The target is 6,7-dimethyl-8-ribityllumazine synthase, and the binder is an antibody Fv, a heavy-chain and a light-chain variable domain, with residues numbered sequentially along each chain.

Target sequence: MRFAIVRSRFNAPITQALLDGARRGFADAKIESDLVDDYEVPGAFELPVAALWLAQTKKYNAIVCLGCVVRGQTPHFEYVAREAARGIADVALRTGTPVMFGVLTTDTLEQAQARADAAGASASSHAEAQTRSNKGYEAAQSAVDMALLRRKFDI

Starting binder, heavy chain then light chain: VH: QVQLVQSGAEVVKPGASVKVSCKASGYTFTSDFIHWVRQAPGQGLEWIGSIIPYWNYKNYAQKFQGRATLTVDTSISTAYMELSRLRSDDTAVYYCTRLKWSEQYVLDVWGKGTTVTVSS VL: DIVMTQTPLSLSVTPGQPASISCKSSQSLFHFYGPDQLSWYLQKPGQSPQSLIYKVSNRFSGVPDRFSGSGSGTDFTLKISRVEAEDVGVYYCGQVDETTLTFGSGTKVEIK

Here is the predicted structure of the unmutated complex.
């Protein structure tokens, strides 16, 4: 099975942590690293169109979109958050390719840090498994689950 | 009060390396960027790179890629800049400075600078 | 990489008179996802740089209101409405984004 990750550039320290988490999530699901392709867009508003392009290639069993939008960083927060969520869902429905929503939309950077926890990107220790989350890790595991589910329908 | 305290002046030979330290106090060291900037004698400000300790996220100016190494030791709230394969034109005052990530995109606290002299 | 070009390189001003410094970037600094990223710094003789203006036009805490910033796109200006003796030094514009930082070449301001 082959997967794509589309990562927004804006808030790069956080979105890099989400990417690292997603790569760990695919590795823990036994997906070889060369079967996961990475792509970059300027921000979360561009995630839907990039996901659409990737789905249209028919190369990918699922797509993971990663981004971070924090209230107060831009007057466009409401637009970006809403259009990222709606657009990603719409791409999945229109193309039949699973597209995972790994986009943080938070009121503060601290909240985004908690959901992109660098220590929590690894599930290899008991403490990390108990207390931390990485939305990129979760999205990658969900991408594998959705790809396997779709395969059951032979479509 | 936020402070960045830098290590003392260094005199080094061409081809060697130098490691400058920057000890932070008065804020949460891990949550903001530390930028490194140098100023050659009589010259302007030149960016070297940045690091944010919590994420261990680093960026380097293209000119310094492969020569500069930014690291942190969070147990002592200290950032380090190492510059290798030194030349005479690396003689400069090296500053560390903080960028608050959340809402100000400005370097608001500066170290006093560390003079590095590259001399045979 | 973004190049920041400042003019003039040097400026002699009679006390109480206005001064204006131009900063031009090689590409637009407009950023849809974040704040506009043009800042101004002052380095007084023998000191570390200090912040004056962030996000094009916002004065940093403690900066007198005789300092003002303006501009958009590629063209930015720092104005000092009435230059005082304490304003001497080298002024730098800087572009900051979440990953990179670029400075202009500097403008030395002196009192005649």
């Amino acid at each position: 099975m082959r997967f794509a990750i589309v990562r927004s550039r804006f808030n790069a320290p956080i979105t890099q942590a989400l990417l690292d988490g997603a790569r760990r999530g695919f590795a823990d699901a036994k997906i070889e690293s060369d079967l996961v392709d990475d792509y970059e867009v300027p921000g979360a508003f561009e995630l839907p169109v990039a996901a659409l392009w990737l789905a249209q290639t028919k190369k990918y069993n699922a797509i993971v979109c990663l981004g971070c939008v924090v209230r107060g960083q831009t007057p466009h927060f409401e637009y970006v958050a809403r259009e990222a969520a709606r657009g990603i869902a719409d791409v999945a429905l229109r193309t039949g390719t699973p597209v995972m929503f790994g986009v943080l939309t938070t009121d503060t950077l601290e909240q985004a840090q908690a959901r992109a926890d660098a220590a929590g990107a690894s599930a290899s220790s008991h403490a990390e498994a108990q207390t931390r989350s990485n939305k990129g890790y979760e999205a990658a595991q969900s991408a594998v689950d959705m790809a396997l589910l779709r395969r059951k329908f032979d479509i | 009060q936020v402070q960045l305290v830098q290590s003392g002046a260094e005199v080094v030979k061409p081809g060697a390396s130098v490691k400058v330290s920057c000890k932070a106090s008065g804020y949460t060291f891990t949550s903001d960027f530390i930028h490194w900037v140098r100023q050659a004698p009589g010259q302007g400000l030149e960016w070297i790179g940045s690091i944010i300790p919590y994420w261990n996220y680093k960026n380097y100016a293209q000119k310094f890629q492969g020569r500069a190494t930014l690291t942190v030791d969070t147990s002592i709230s200290t950032a380090y800049m190492e510059l290798s394969r030194l030349r005479s034109d690396d003689t400069a005052v090296y500053y560390c400075t903080r960028l608050k990530w959340s809402e100000q995109y400005v370097l608001d606290v500066w170290g006093k600078g560390t003079t590095v002299t590259v001399s045979s | 990489d973004i190049v920041m070009t400042q003019t003039p390189l040097s400026l002699s001003v009679t006390p109480g008179q206005p001064a204006s410094i131009s900063c031009k970037s090689s590409q637009s600094l407009f950023h849809f996802y974040g704040p506009d990223q043009l800042s101004w710094y002052l380095q007084k003789p023998g000191q570390s740089p200090q912040s004056l203006i962030y996000k094009v036009s916002n004065r940093f805490s403690g900066v007198p209101d005789r300092f003002s910033g303006s501009g958009s796109g590629t063209d930015f200006t720092l104005k000092i409405s009435r230059v005082e003796a304490e304003d001497v030094g080298v002024y730098y514009c800087g572009q900051v984004d979440e990953t990179t930082l670029t400075f202009g070449s500097g403008t030395k301001v002196e009192i005649k």

Every structure described here is a computer model, and every binding outcome was predicted from such models rather than measured in a laboratory.

The first round changed heavy-chain phenylalanine 33 to serine. Phe33 sits in CDR-H1, and in the starting design its ring rested against the target's Pro13, a helix residue. Computationally, the binder carrying serine 33 bound very unfavorably compared with the parent, so phenylalanine stayed. The model placed no reliable contact between Ser33 and the target. A likely reason is the loss of a large hydrophobic surface: serine is small and polar, and offers little to a proline.

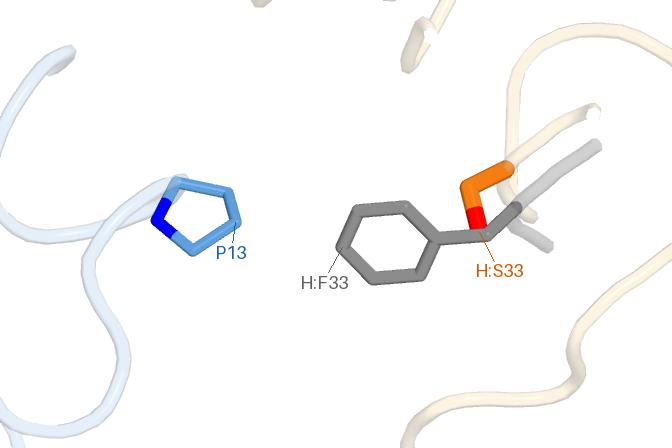
Heavy-chain phenylalanine 33 to serine, with the old side chain in gray, the new one in orange and the target's Pro13 in blue. Dashes in these pictures mark polar contacts in a single prediction; the discussion ignores those that don't recur across predictions.

The next round changed heavy-chain tryptophan 55 to phenylalanine. Trp55, in CDR-H2, lay across a mostly hydrophobic patch of the target made of Pro13, Ile14, Ala17, Gln113 and Ala116. The phenylalanine 55 variant's affinity for the target was estimated to be higher than that of the parent, and it became the new parent. Phe55 kept the contacts with Pro13, Ile14, Ala17 and Gln113 but lost the one with Ala116. The contacts alone therefore don't explain the gain; perhaps the smaller aromatic ring simply suits this patch better than the bulky indole.

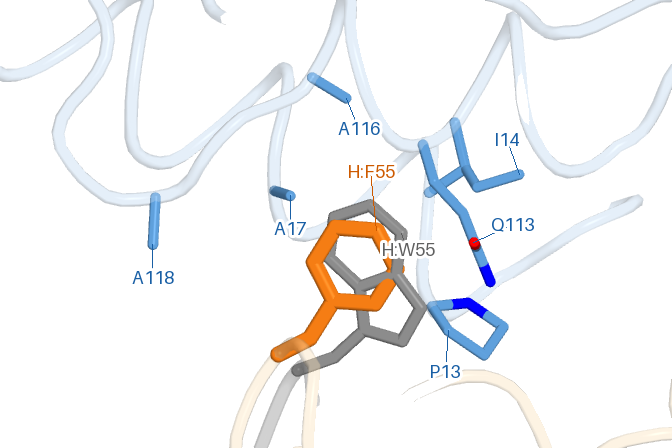
Heavy-chain tryptophan 55 to phenylalanine, shown with the target's Pro13, Ile14, Ala17, Gln113 and Ala116.

Attention then moved to CDR-H3, where heavy-chain serine 102 was changed to proline. Ser102 had only a marginal contact with the target's Leu109. The change was predicted to make the binder, relative to the parent, a looser binder, and it was not carried forward. Yet Pro102 touched both Gln73 and Leu109, and light-chain Phe32 gained a contact with the target's Tyr79. Nothing in these contacts accounts for the loss, which is a reminder that added contact does not guarantee a better predicted interface.

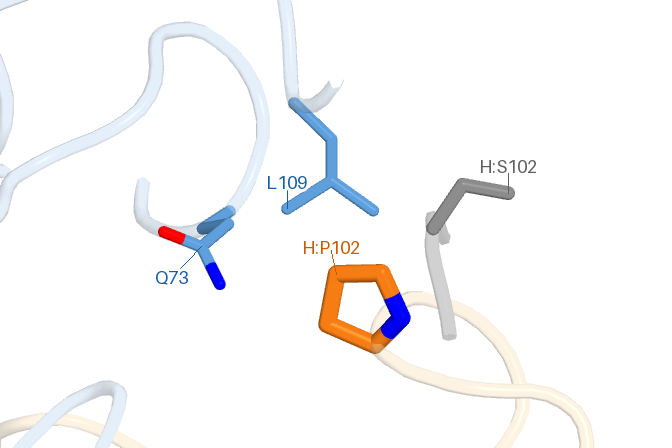
Heavy-chain serine 102 to proline, shown with the target's Gln73 and Leu109.

The fourth round changed heavy-chain tyrosine 57 to histidine. Tyr57, in CDR-H2, lay against the target's Ala12, Pro13 and Gln16. The change was predicted to be strongly detrimental to binding the target, relative to the parent, and tyrosine was kept. His57 still reached Pro13 and Gln16, but its contact with Ala12 was gone. Histidine is aromatic too, but smaller and more polar than tyrosine, so lost hydrophobic contact may be part of the reason. That one missing contact seems modest beside so large a predicted drop.

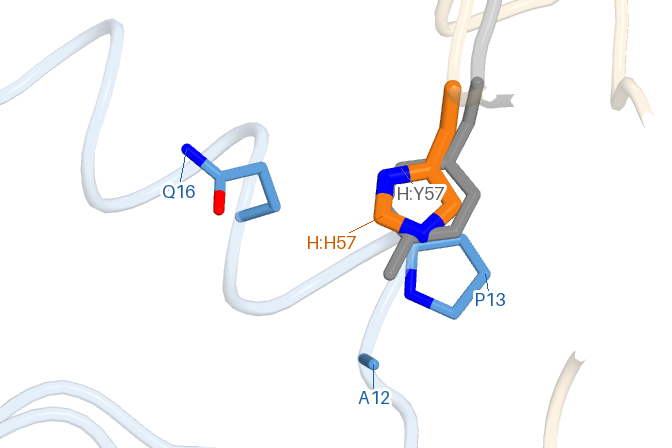
Heavy-chain tyrosine 57 to histidine, shown with the target's Ala12, Pro13 and Gln16.

On the light chain, tyrosine 33 was changed to phenylalanine, which removes only the hydroxyl group. Tyr33, in CDR-L1, touched the target's Phe10, Gly43, Phe45, Glu46 and Val80, and its side chain also made hydrogen bonds to the backbone of Phe45 and to Glu46. Judged against the parent, the change conferred much diminished predicted binding to the target, and the parent stood. Phe33 kept its contacts with Phe10, Gly43 and Val80, but the hydrogen bonds disappeared, along with the packing against Phe45 and Glu46. Neighboring light-chain Phe32 also lost its contact with Val80. The likely reason is that phenylalanine has no polar group with which to replace those hydrogen bonds.

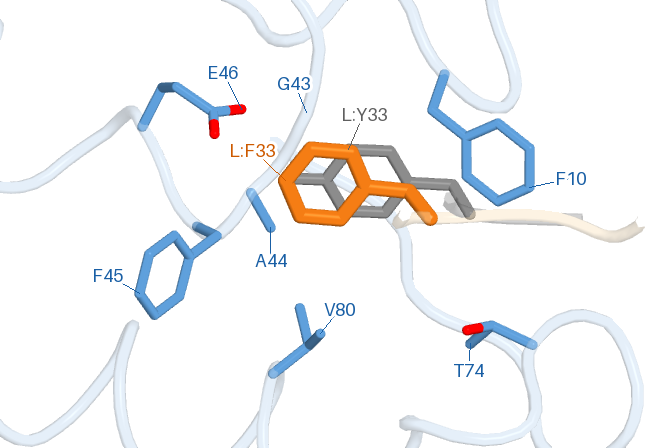
Light-chain tyrosine 33 to phenylalanine, shown with the target's Phe10, Gly43, Phe45, Glu46 and Val80.

The following round returned to heavy-chain tyrosine 57, this time changing it to aspartate. In the parent, Tyr57 still lay against the target's Ala12, Pro13 and Gln16. The interface with the target after this change was predicted to be far less stable, and the parent was retained. Asp57 had no reliably modeled contact with the target at all. A small, charged side chain is a poor substitute for a large aromatic one beside alanine and proline, which probably contributed to the result.

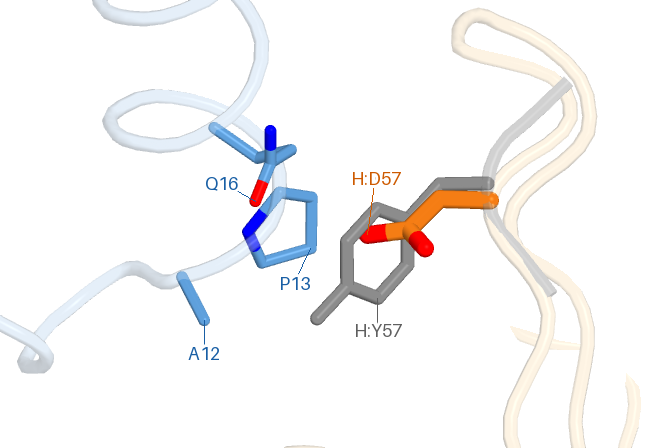
Heavy-chain tyrosine 57 to aspartate, shown with the target's Ala12, Pro13 and Gln16.

Back in CDR-H3, heavy-chain glutamate 103 was changed to proline. Glu103 had no lasting contact with the target in the parent model. Computationally, the binder carrying proline 103 bound comparably to the parent, which was left unchanged. Pro103 did touch the target's Gly72, and light-chain Glu98 picked up a contact with Phe10. These additions brought no predicted benefit, perhaps because this position lies at the margin of the interface.

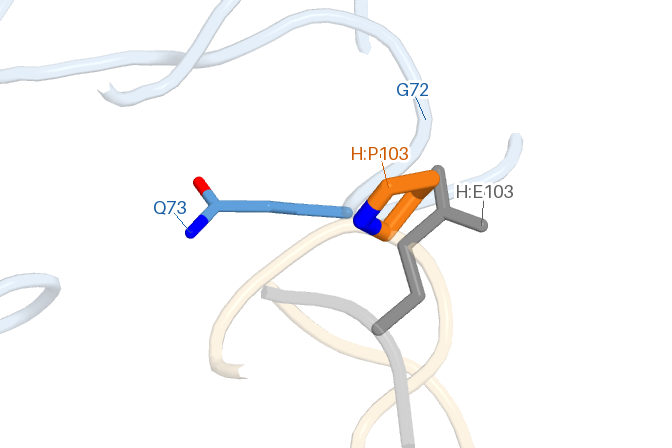
Heavy-chain glutamate 103 to proline, shown with the target's Gly72 and Gln73.

Light-chain tyrosine 33 came up again, now changed to aspartate. The parent's tyrosine still combined contacts with Phe10, Gly43, Phe45, Glu46 and Val80 with hydrogen bonds to Glu46 and the backbone of Phe45. The aspartate 33 variant's affinity for the target was estimated to be lower than that of the parent, so tyrosine remained. Asp33 kept contact with Phe10, Gly43 and Val80, and its side chain formed a hydrogen bond to the backbone of Ala44. Light-chain Phe32 gained a contact with Phe45. Against this, Asp33 lost tyrosine's own hydrogen bonds and placed a negative charge near the negatively charged Glu46, a plausible source of repulsion.

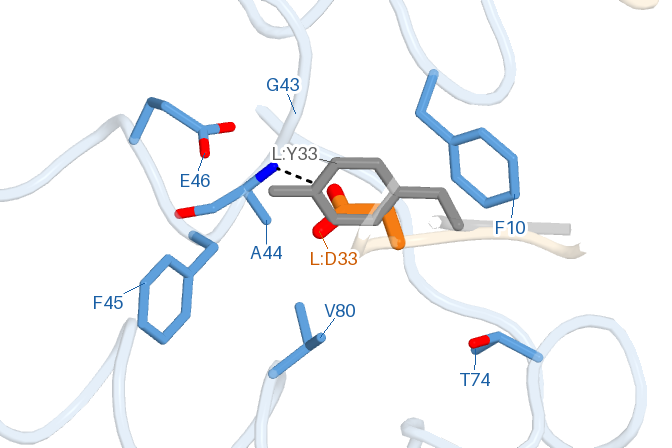
Light-chain tyrosine 33 to aspartate, shown with the target's Phe10, Gly43, Ala44, Phe45, Glu46 and Val80.

The ninth round changed heavy-chain tyrosine 54 to arginine. In CDR-H2, Tyr54 touched the target's Gln113 and made a hydrogen bond to Asp117. The change was predicted to make the binder, relative to the parent, a tighter binder, and arginine was carried forward. Arg54 formed salt bridges with Glu110 and Asp117 and a hydrogen bond to Gln113, while keeping its packing against Gln113. Light-chain Thr99 also gained a contact with Pro13. The likely reason is charge: a positive side chain suits a spot where the target presents acidic residues.

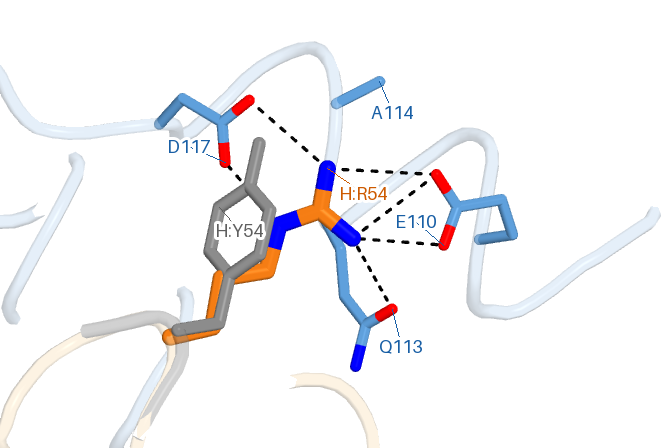
Heavy-chain tyrosine 54 to arginine, shown with the target's Glu110, Gln113 and Asp117.

Next, light-chain proline 35 in CDR-L1 was changed to histidine. Pro35 only grazed the target's Gln73, a loop residue. The change was predicted to be neutral for binding the target, relative to the parent, and proline was kept. His35 made a fuller contact with Gln73, but one extra contact with a polar loop residue was apparently not enough to matter.

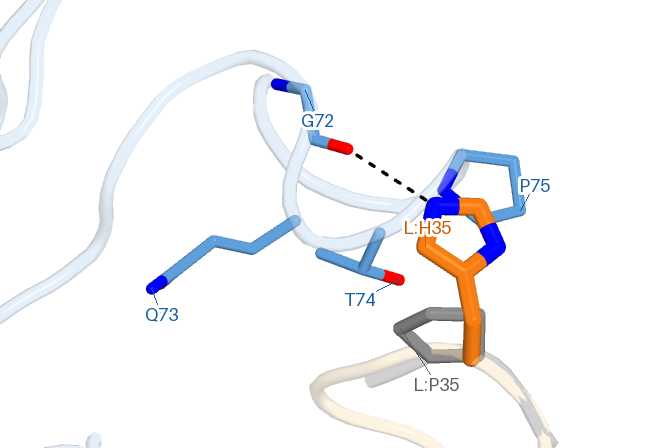
Light-chain proline 35 to histidine, shown with the target's Gln73 and neighboring residues.

The round after that changed heavy-chain isoleucine 52 to phenylalanine. Ile52, in CDR-H2, rested against the target's Pro13. Judged against the parent, the change conferred improved predicted binding to the target, and phenylalanine 52 joined the parent. Phe52 touched Gln113 as well as Pro13, and heavy-chain Trp101 gained a contact with Asn11. There was a cost, as light-chain Glu98 lost its packing against Asn11 and its hydrogen bond to that residue's backbone. The larger, flat aromatic ring probably helped by covering more of the target than isoleucine could.

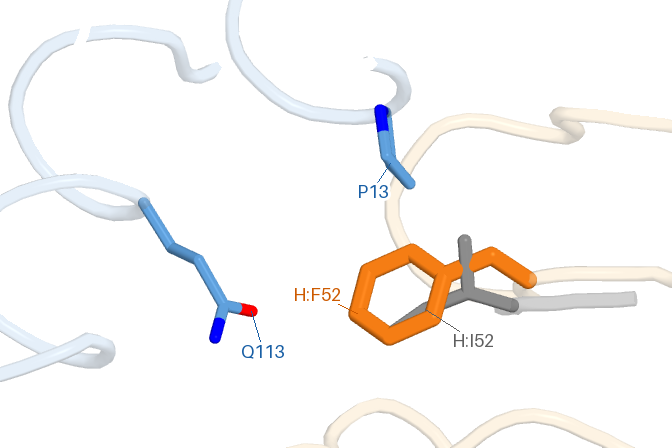
Heavy-chain isoleucine 52 to phenylalanine, shown with the target's Pro13 and Gln113.

Heavy-chain glutamate 103 was then changed to aspartate, which keeps the negative charge on a shorter side chain. Glu103 still had no lasting contact with the target. The interface after this change was predicted to be as stable as before, and the parent did not change. Asp103 made no lasting contact either, although light-chain Glu98 regained a hydrogen bond to the backbone of Asn11. With neither side chain engaging the target, a neutral prediction is unsurprising.

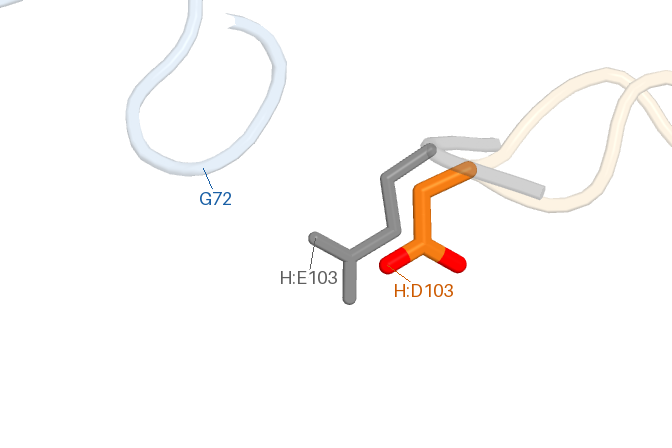
Heavy-chain glutamate 103 to aspartate, shown with the target's Gly72.

Another round changed heavy-chain phenylalanine 52 to leucine. In the parent, Phe52 touched the target's Pro13 and Gln113. Computationally, the binder carrying leucine 52 bound unfavorably compared with the parent, so phenylalanine stayed. Leu52 kept Pro13 but lost Gln113. Heavy-chain Arg54 lost its hydrogen bond to Gln113, and Trp101 lost its contact with Asn11, while light-chain Glu98 gained hydrogen bonds to the backbones of Asn11 and Ala12. As with isoleucine here, the likely shortfall is the missing aromatic ring.

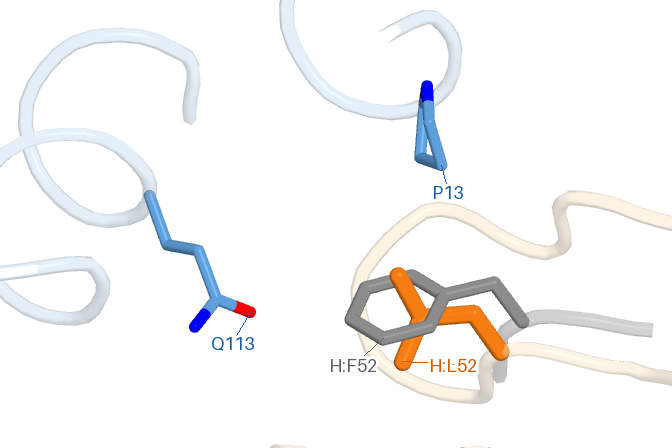
Heavy-chain phenylalanine 52 to leucine, shown with the target's Pro13 and Gln113.

Heavy-chain tyrosine 57 was next changed to serine. As before, Tyr57 lay against the target's Ala12, Pro13 and Gln16. The serine 57 variant's affinity for the target was estimated to be lower than that of the parent, and tyrosine remained. Ser57 barely reached Pro13, and heavy-chain Phe52 lost its contact with Gln113. Light-chain Glu98 gained hydrogen bonds to the backbones of Asn11 and Ala12, which evidently did not compensate. Serine is probably too small to fill tyrosine's place.

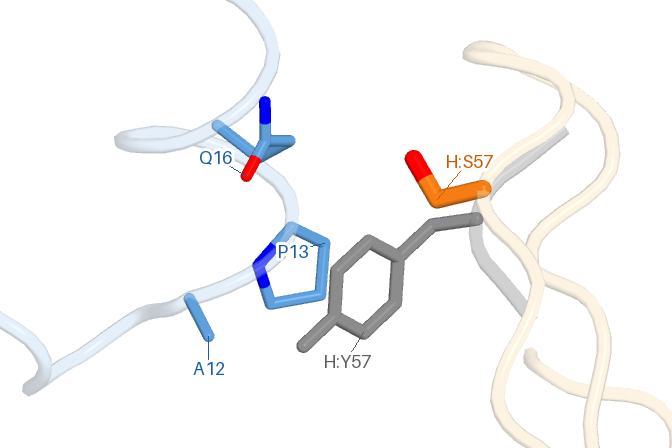
Heavy-chain tyrosine 57 to serine, shown with the target's Ala12, Pro13 and Gln16.

Heavy-chain phenylalanine 55 was then changed to leucine. In the current parent, Phe55 touched the target's Pro13, Ile14, Ala17, Gln113 and Ala116. The change was predicted to make the binder, relative to the parent, a looser binder, and it was set aside. Leu55 held on to only Pro13 and Ile14. Elsewhere, Phe52 lost Pro13, Arg54 lost its hydrogen bond to Gln113, and the backbone of light-chain Phe32 lost its hydrogen bond to Thr74. Leucine is hydrophobic but lacks the broad, flat face of an aromatic ring, which may be why it covered less of this patch.

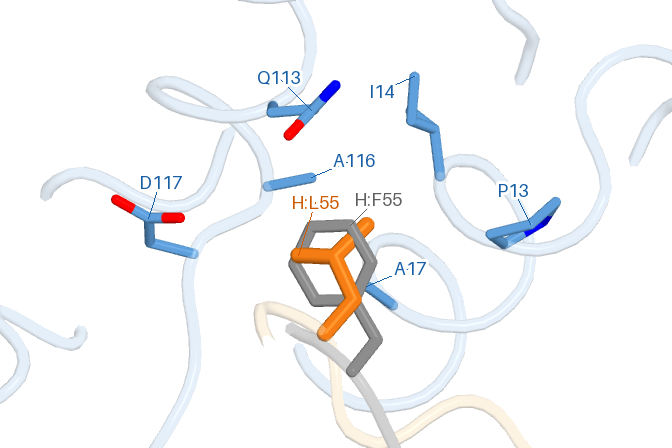
Heavy-chain phenylalanine 55 to leucine, shown with the target's Pro13, Ile14, Ala17, Gln113 and Ala116.

A further round changed light-chain histidine 31 to tryptophan. His31, in CDR-L1, rested against the target's Phe10. The change was predicted to be neutral for binding the target, relative to the parent, and histidine was kept. Trp31 touched the same Phe10, while light-chain Tyr33 gained a contact with Pro42 and Glu98 gained hydrogen bonds to the backbones of Asn11 and Ala12. The contacts don't show why these additions brought no predicted gain.

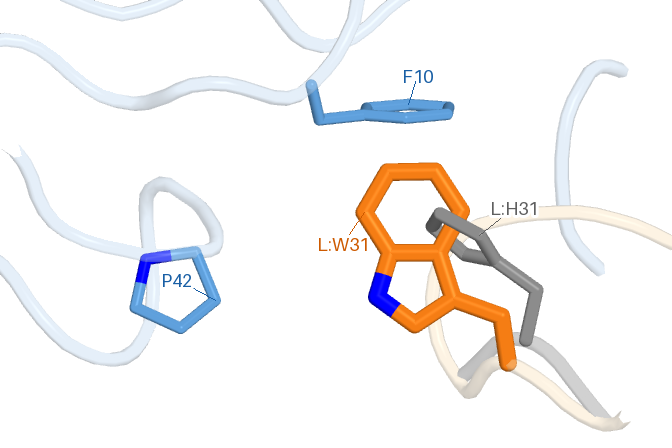
Light-chain histidine 31 to tryptophan, shown with the target's Phe10 and Pro42.

That was the last round. The overall best design carries phenylalanine 52, arginine 54 and phenylalanine 55 in the heavy chain, and its predicted binding is far stronger than that of the starting design.

Final binder, heavy chain then light chain: VH: QVQLVQSGAEVVKPGASVKVSCKASGYTFTSDFIHWVRQAPGQGLEWIGSIFPRFNYKNYAQKFQGRATLTVDTSISTAYMELSRLRSDDTAVYYCTRLKWSEQYVLDVWGKGTTVTVSS VL: DIVMTQTPLSLSVTPGQPASISCKSSQSLFHFYGPDQLSWYLQKPGQSPQSLIYKVSNRFSGVPDRFSGSGSGTDFTLKISRVEAEDVGVYYCGQVDETTLTFGSGTKVEIK

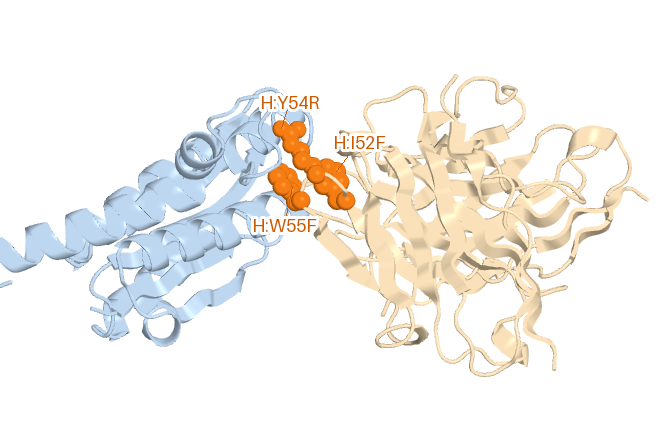
The whole final complex, with the target in pale blue, the binder in pale orange and the side chains that differ from the start as orange spheres.

What the predictions favor for this target is a heavy chain that sets aromatic side chains around Pro13 and its neighbors. At heavy-chain 52, phenylalanine was preferred over both isoleucine and leucine. At 55, phenylalanine was preferred over both the larger tryptophan and the non-aromatic leucine. Tyrosine at 57 outperformed histidine, aspartate and serine, so smaller or more polar replacements there are best avoided. Phenylalanine at 33 also looks important, though serine was the only alternative tried.

Heavy-chain 54 calls for a positive charge: arginine can pair with the target's Glu110 and Asp117 while still engaging Gln113. On the light chain, position 33 wants tyrosine, with both its ring and its hydroxyl. Phenylalanine lost the hydrogen bonds, and aspartate lost them too while bringing a negative charge close to Glu46.

Other positions seem to offer less. The changes tried at heavy-chain 103 and at light-chain 31 and 35 were predicted to be neutral, even where they added contacts. Proline at heavy-chain 102 is best avoided, although the contacts don't reveal why.